# Designing a minibinder against a phage protein

The target is a small phage protein, and the binder is a helical miniprotein of 92 residues.

Target sequence: MKPAIFEARRTYGAILSGIQYEVMSSEDGYYIQVDDDGTCYEVIFDKYDPDVCMLKHAQLIRFDRVEEA

Starting binder: STLKRIDRYMRSITIILEYSEELGLPEDLYNEFVDIYDELDEVYLELLRAKAAGASSPPPEALERLRRLERRYNRALRRFQREVRRALRRRQ

Computed backbone of the complex, before any changes:
Amino acid sequence: MKPAIFEARRTYGAILSGIQYEVMSSEDGYYIQVDDDGTCYEVIFDKYDPDVCMLKHAQLIRFDRVEEA
Amino acid sequence: STLKRIDRYMRSITIILEYSEELGLPEDLYNEFVDIYDELDEVYLELLRAKAAGASSPPPEALERLRRLERRYNRALRRFQREVRRALRRRQ
């Protein structure tokens, strides 16, 4: 499975605006893991745009898929 | 720390916006909180960059900007609280 890379639109907690993060998958959904202590942010995908995801519990915090060149 | 203080405001705004959407509160109030969030984001990154560059204390101009944002946030919060009460009464 190829990694899915998304760029944060906004800073939230350990997530920094403009920084790219890998969206990981599990049996229970999707997440981003950002810092050394294993803090995880659950994400969901936009219902209409699969190139946009957001934090499950803070949906202002959105990410855009980074296209491979 | 100043970074932690900004982080707390930003987290609070995400919660406020979730309630604003659920309760159908005025769009201009929603947009005001988004605008405040985006300015807090700018200040946060400015402070983070200054720290990474070795600064021992926050730039005074960033602190002044933060104080203005706190006043702006508190005004918006008072309006939010009024709008929440109004919305909850309508749902009775």
């Amino acid at each position: 499975m190829k990694p899915a890379i998304f760029e944060a639109r906004r800073t939230y907690g350990a997530i920094l605006s403009g920084i790219q993060y890998e969206v990981m998958s599990s049996e229970d959904g999707y997440y981003i893991q950002v810092d050394d202590d294993g803090t995880c942010y659950e994400v969901i995908f936009d219902k209409y745009d699969p190139d946009v995801c957001m934090l499950k519990h803070a949906q202002l915090i959105r990410f855009d898929r980074v296209e491979e060149a | 720390s100043t970074l932690k203080r900004i982080d707390r405001y930003m987290r609070s705004i995400t919660i406020i916006l979730e309630y604003s959407e659920e309760l159908g509160l005025p769009e201009d109030l929603y947009n005001e909180f988004v605008d405040i969030y985006d300015e807090l984001d700018e200040v946060y990154l400015e402070l983070l960059r200054a720290k990474a560059a070795g600064a021992s204390s926050p730039p005074p101009e960033a602190l002044e900007r933060l104080r203005r944002l706190e006043r702006r946030y508190n005004r918006a919060l008072r309006r939010f609280q009024r709008e929440v009460r109004r919305a909850l009464r309508r749902r009775q």

The site is mostly loop. It spans target R9 to G13, L16 and S17, and A58 to L60, with I61 on a strand. Binder helices 1 and 2 lie against it. All structures and outcomes here are computed predictions, untested by experiment.

Each trial mutates the best design so far and is compared with it. Residues belong to the binder unless marked as the target's.

## Facing the target's two loops

What happens with E18A and V34L? E18 on helix 1 hydrogen-bonds to the backbone of target Q59, and V34 on helix 2 grazes target R10 and L60. The modelled interaction is essentially unchanged, so the starting design stays. A18 makes no lasting contact, while L34 packs against target L60; the gain and loss may cancel.

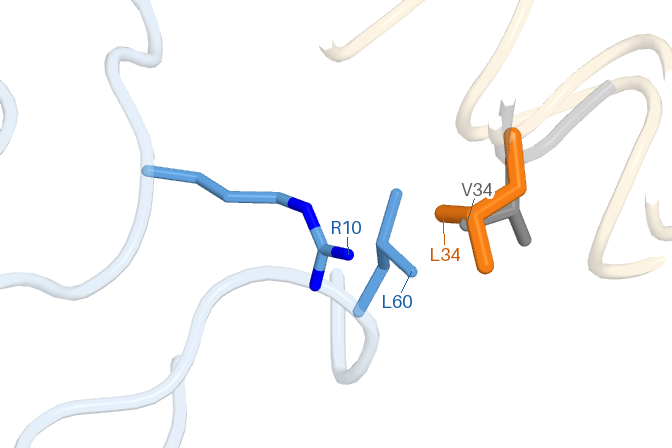
V34L beside target R10 and L60, with the old side chain gray, the new one orange and target residues blue. In every panel, a dashed line is a polar contact in that particular model; the discussion ignores those that don't recur across predictions.

How do D41P and Y44R fare? Both original residues, on helix 2, pack against target T11, and D41 also hydrogen-bonds to its side chain and backbone. The variant is predicted to bind far more weakly, with no reliable pose. Proline cannot replace those bonds and may distort the helix, though arginine could share the blame.

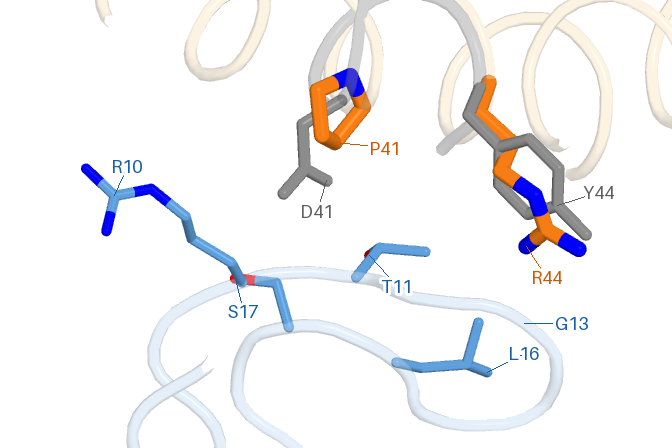
D41P and Y44R overlaid on the earlier pose, near target R10, T11, G13, L16 and S17.

What about M10F and L17A on helix 1? M10 rests on target T11, and L17 on target L60. The modelled interaction gets stronger, and both mutations are carried forward. F10 still packs on target T11, A17 only brushes target L60, and E18 loses its hydrogen bond. A rigid ring may cover the threonine better, but the contacts do not explain the gain.

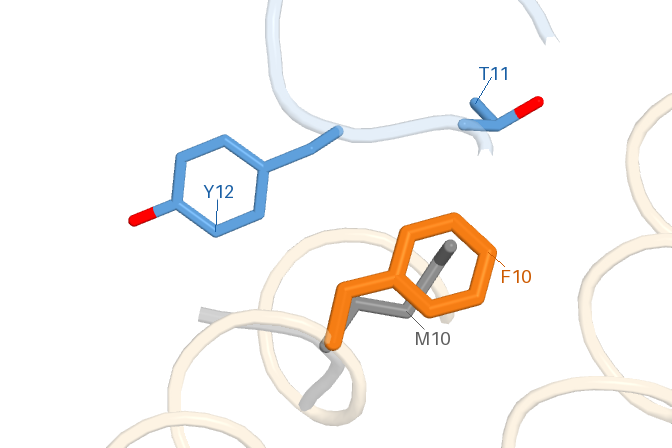
M10F beside target T11 and Y12.

## Around target R10 and T11

What follows from F10G and D38Y? F10 covers target T11, while D38 on helix 2 forms a salt bridge with target R10. The modelled interaction gets much weaker, and no pose is dependable. Glycine removes the ring and favors helices poorly, while tyrosine lacks the charge to pair with arginine. Either could be responsible.

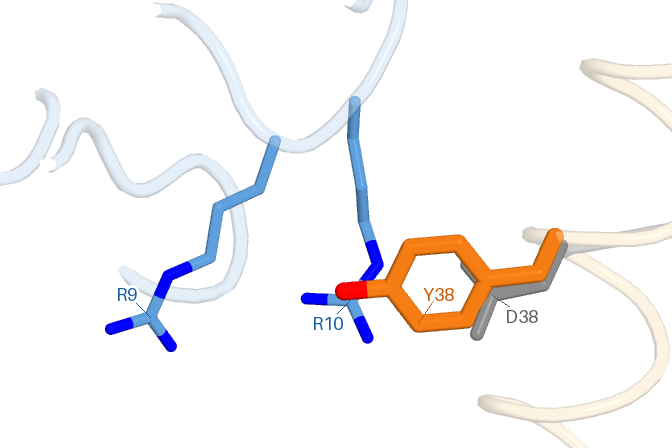
D38Y overlaid on the earlier pose, near target R9 and R10.

How does the binder respond to F10M and I13Y? F10 lies on target T11, and I13 only skims target L60. It is predicted to bind much more weakly and cannot be placed with confidence. Methionine worked in the starting design, so suspicion falls on a tyrosine too bulky for position 13.

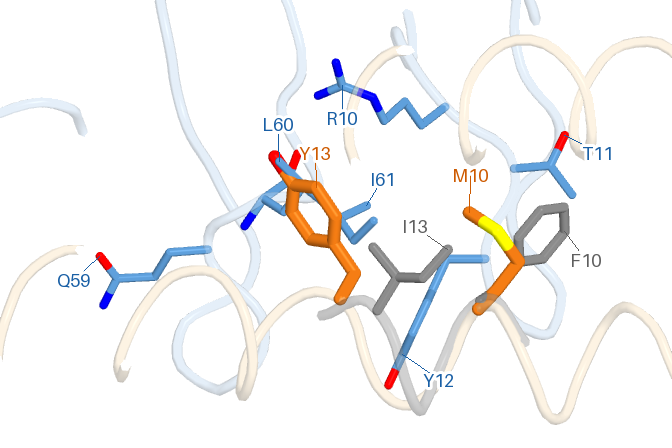
F10M and I13Y overlaid on the earlier pose, near target R10 to Y12 and Q59 to I61.

What if F10Y and Y44F swap the two aromatics that pack on target T11? The modelled interaction becomes far weaker, leaving the pose uncertain. Only a hydroxyl is added at one site and removed at the other. Position 10 may not accommodate it, or position 44 may need it.

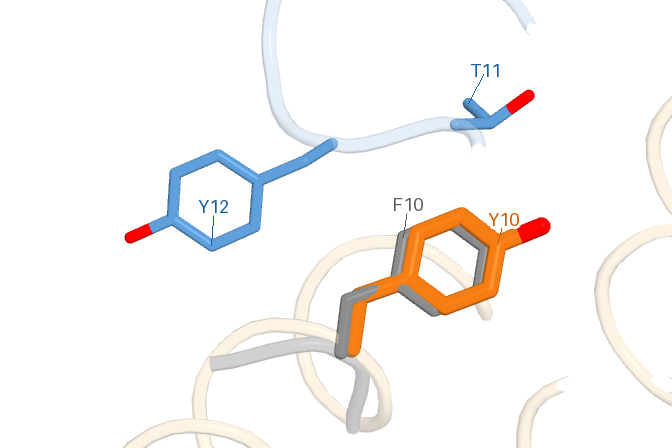
F10Y beside target T11 and Y12.

What do V34T and Y37W do? V34 is marginal to target R10 and L60, whereas Y37 packs against target R10, L60 and I61 and hydrogen-bonds to the backbone of target T11. Predicted binding is much weaker, without a trustworthy pose. Tryptophan is larger and lacks the hydroxyl, so it probably fits poorly between the loops, although V34T may contribute.

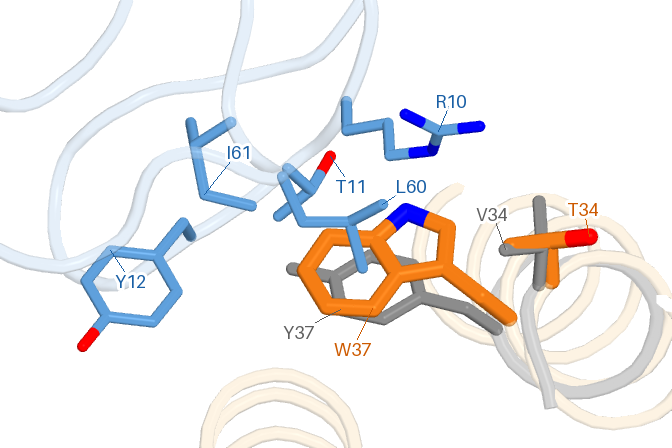
Y37W and V34T overlaid on the earlier pose, near target R10, T11, Y12, L60 and I61.

## Along the helices

Where do T14M and L23F lead? T14 on helix 1 nestles against target Y12, A58, L60 and I61, while L23 has no stable target contact. The variant is predicted to bind more weakly. M14 keeps the same neighbors and F23 stays off the interface, but R11 loses its packing on target Y12, as does Y37 on target I61. The longer methionine may hold the helices away.

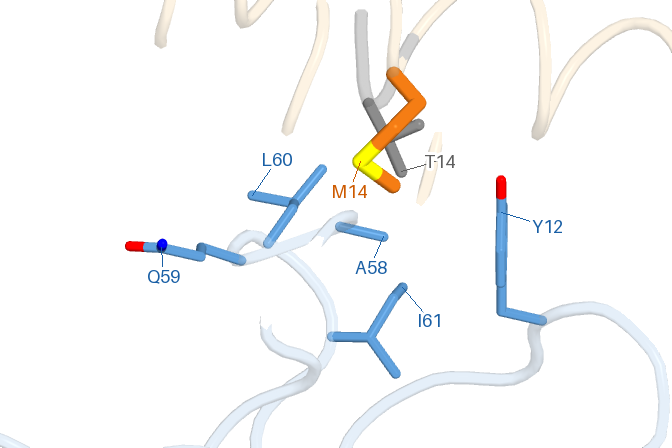
T14M among target Y12, A58, Q59, L60 and I61.

What comes of D38Q and L48S? D38 pairs with target R10, and L48, further along helix 2, packs on target L16. The modelled interaction gets far weaker, with no convincing pose. Removing a charge pair and a hydrophobic contact together may loosen the helix at separate points.

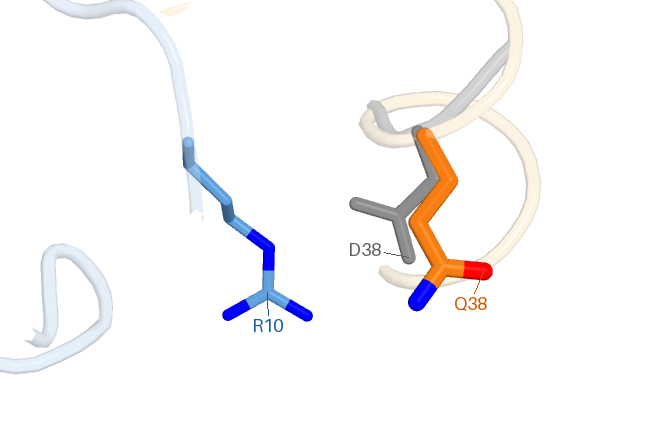
D38Q overlaid on the earlier pose, beside target R10.

How do D7N and L45K compare? D7 now only grazes target G13, and L45 on helix 2 lightly touches target T11 and S17. This design is predicted to bind more tightly, and both mutations are kept. N7 remains marginal, but K45 hydrogen-bonds to the side chain and backbone of target S17. D41 also bonds to that serine, and E18 regains the backbone of target Q59. Lysine's long reach and polar tip probably suit this spot better than leucine does.

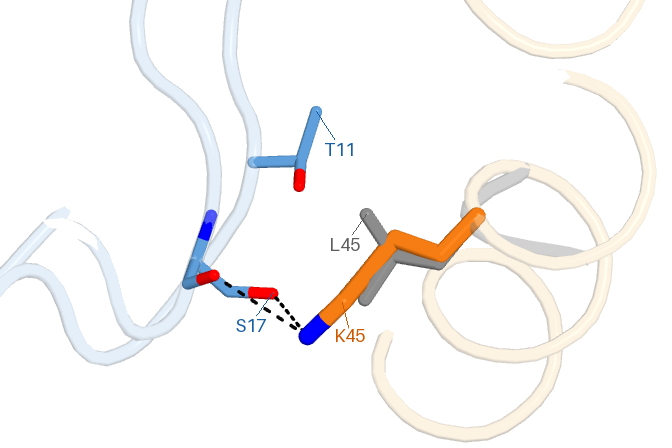
L45K beside target T11 and S17.

What is the effect of T14A and Q81E? T14 sits against target Y12, A58, L60 and I61, while Q81 on helix 3 makes no sustained target contact. The modelled interaction gets stronger, making this the best design so far. A14 packs only on target Y12, and E81 stays clear. Alanine favors helices and may ease a tight fit, consistent with the methionine result, but the added charge could also matter.

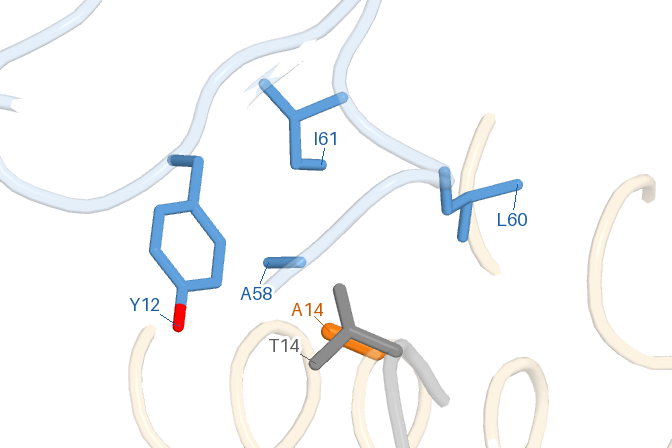
T14A among target Y12, A58, L60 and I61.

## The middle of helix 2

What happens with F10S and Y37V? Both rings pack on target T11, and Y37 also bonds to its backbone and touches target R10, L60 and I61. Binding is predicted to be far weaker, and no clear pose emerges. The smaller side chains probably leave the center of the interface unfilled.

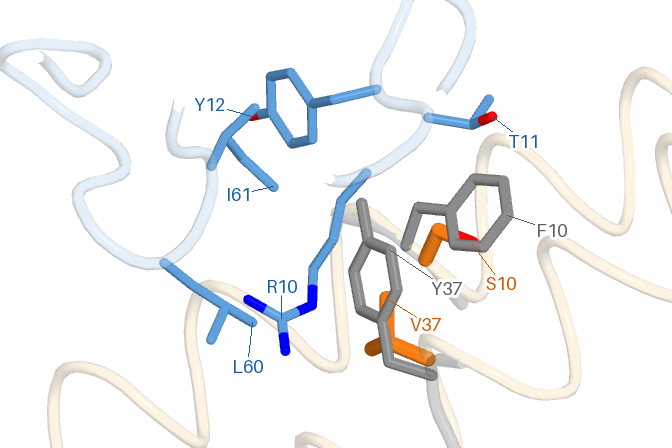
Y37V and F10S overlaid on the earlier pose, near target R10, T11, Y12, L60 and I61.

What about D35N and D41K? D35 has no regular target partner, while D41 hydrogen-bonds to target T11 and S17. The modelled interaction is much weaker and the placement unreliable. D41K is the likelier cause, since it replaces a short hydrogen-bond acceptor with a long, positive donor.

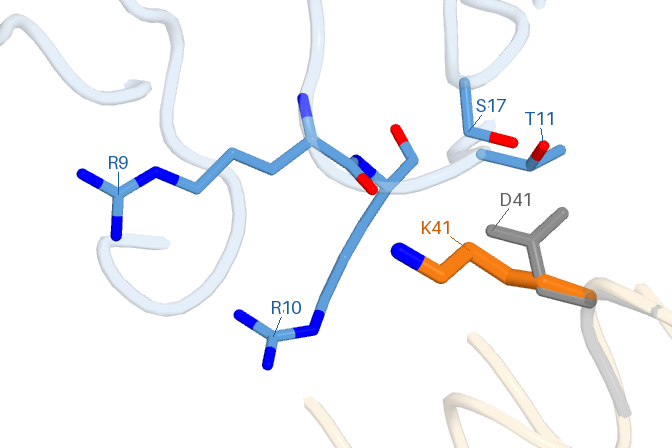
D41K overlaid on the earlier pose, near target R9, R10, T11 and S17.

How do V34L and Y37E turn out? V34 brushes target R10 and L60, and Y37 spans both target loops. The variant is predicted to bind far more weakly, with its pose in doubt. V34L was tolerated earlier, which points to Y37E: it removes the ring and puts a charge near hydrophobic target L60 and I61.

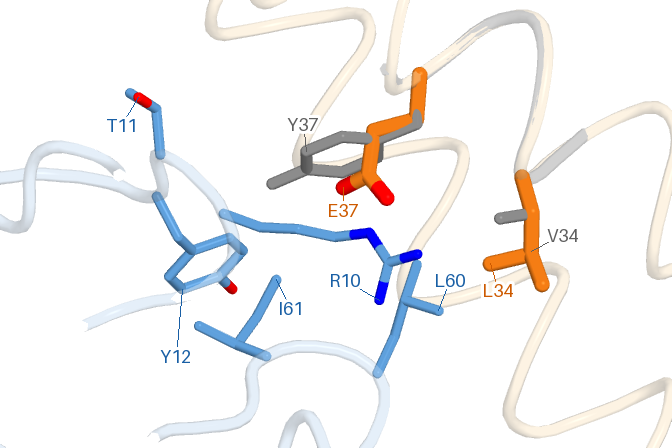
Y37E and V34L overlaid on the earlier pose, near target R10, T11, Y12, L60 and I61.

What results from D38Q and Y44L? D38 holds the salt bridge to target R10, and Y44 now packs on target T11 and L16. The modelled interaction gets much weaker, with no credible pose. The repeat with D38Q suggests that the charge matters, but losing the tyrosine could be enough by itself.

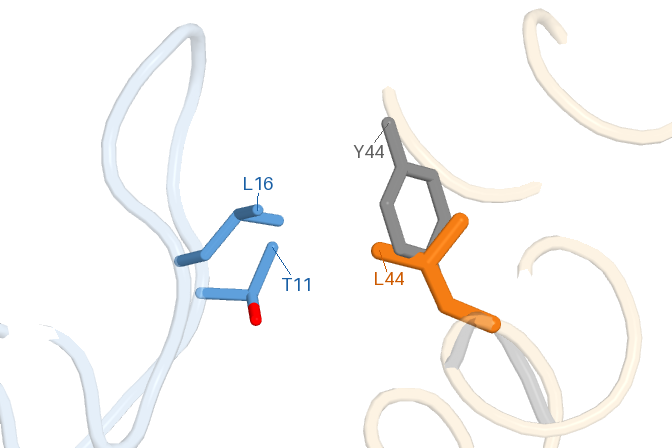
Y44L overlaid on the earlier pose, beside target T11 and L16.

## Near target Y12, Q59 and L60

What do I13V and E18Q bring? I13 skims target L60, and E18 bonds to the backbone of target Q59. The design is predicted to bind more weakly. Both replacements preserve those contacts, yet K45 loses its bond to the backbone of target S17. The local contacts offer no clear explanation.

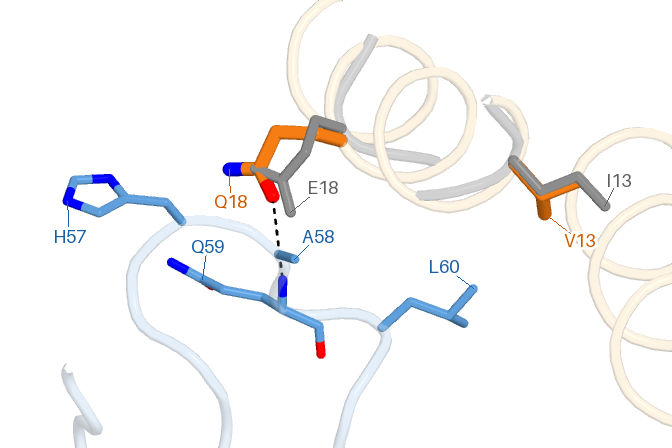
E18Q and I13V near target H57, A58, Q59 and L60.

How do R11L and Y44A play out? R11 on helix 1 lies against target Y12, and Y44 against target T11 and L16. The modelled interaction becomes far weaker. L11 still packs on target Y12, but A44 loses touch with the target. D41 lets go of target S17, and K45 loses that residue's backbone, so Y44 may brace the neighboring polar network.

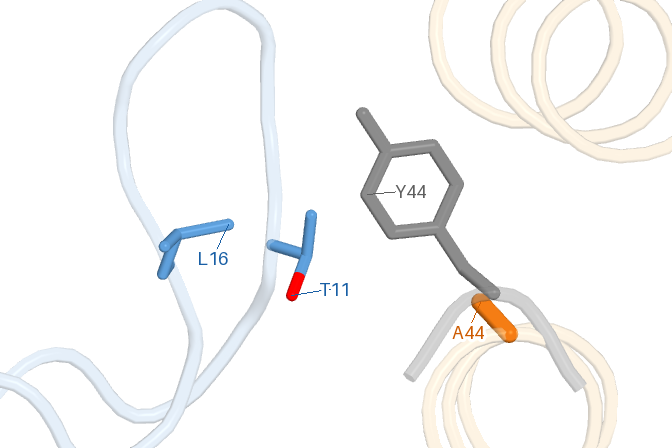
Y44A beside target T11 and L16.

What follows from R11M and V34W? R11 packs on target Y12, and V34 makes glancing contact with target R10 and L60. The variant is predicted to bind much more weakly. M11 keeps its partner, W34 packs on target R10 and L60, and N7 and K45 gain contacts. However, A17 and Y37 lose target L60, and E18 loses target Q59. Tryptophan may wedge that loop away, or the loss of arginine may be costly.

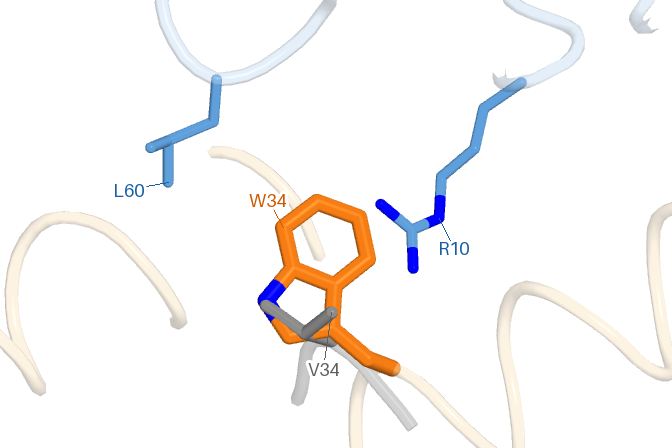
V34W beside target R10 and L60.

## What the target wants

The best design overall carries D7N, M10F, T14A, L17A, L45K and Q81E. It is predicted to bind far more tightly than the start, and its interface is modelled with confidence.

Final binder: STLKRINRYFRSIAIIAEYSEELGLPEDLYNEFVDIYDELDEVYKELLRAKAAGASSPPPEALERLRRLERRYNRALRRFEREVRRALRRRQ

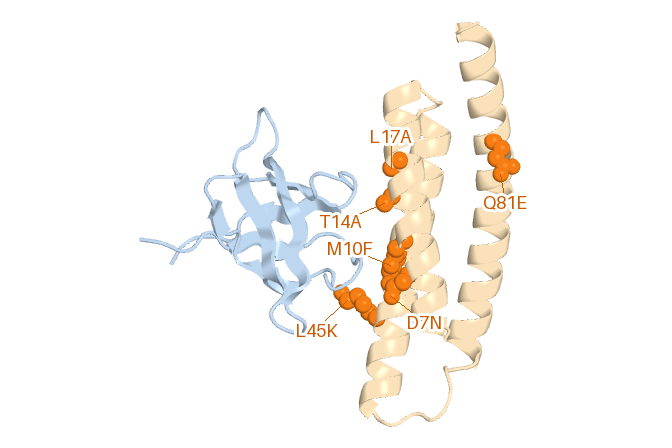
The final complex, with the target pale blue, the binder pale orange and side chains that differ from the start as orange spheres.

Because mutations came in pairs, individual preferences remain inferences. The predictions favor surrounding target T11 with F10, Y37 and Y44, with Y37 also reaching target L60 and I61. They favor aspartate at 38 to pair with target R10, and at 41 to accept hydrogen bonds from target T11. Lysine at 45 suits target S17, and leucine at 48 covers target L16.

On helix 1, the predictions favor small side chains at 14 and 17, arginine at 11 against target Y12, and glutamate at 18 near the backbone of target Q59. They argue against added bulk at 13 or 14, tryptophan at 34, removing the charge at 38, and replacing Y37, D41 or Y44, even with a similar residue in the case of the tyrosines.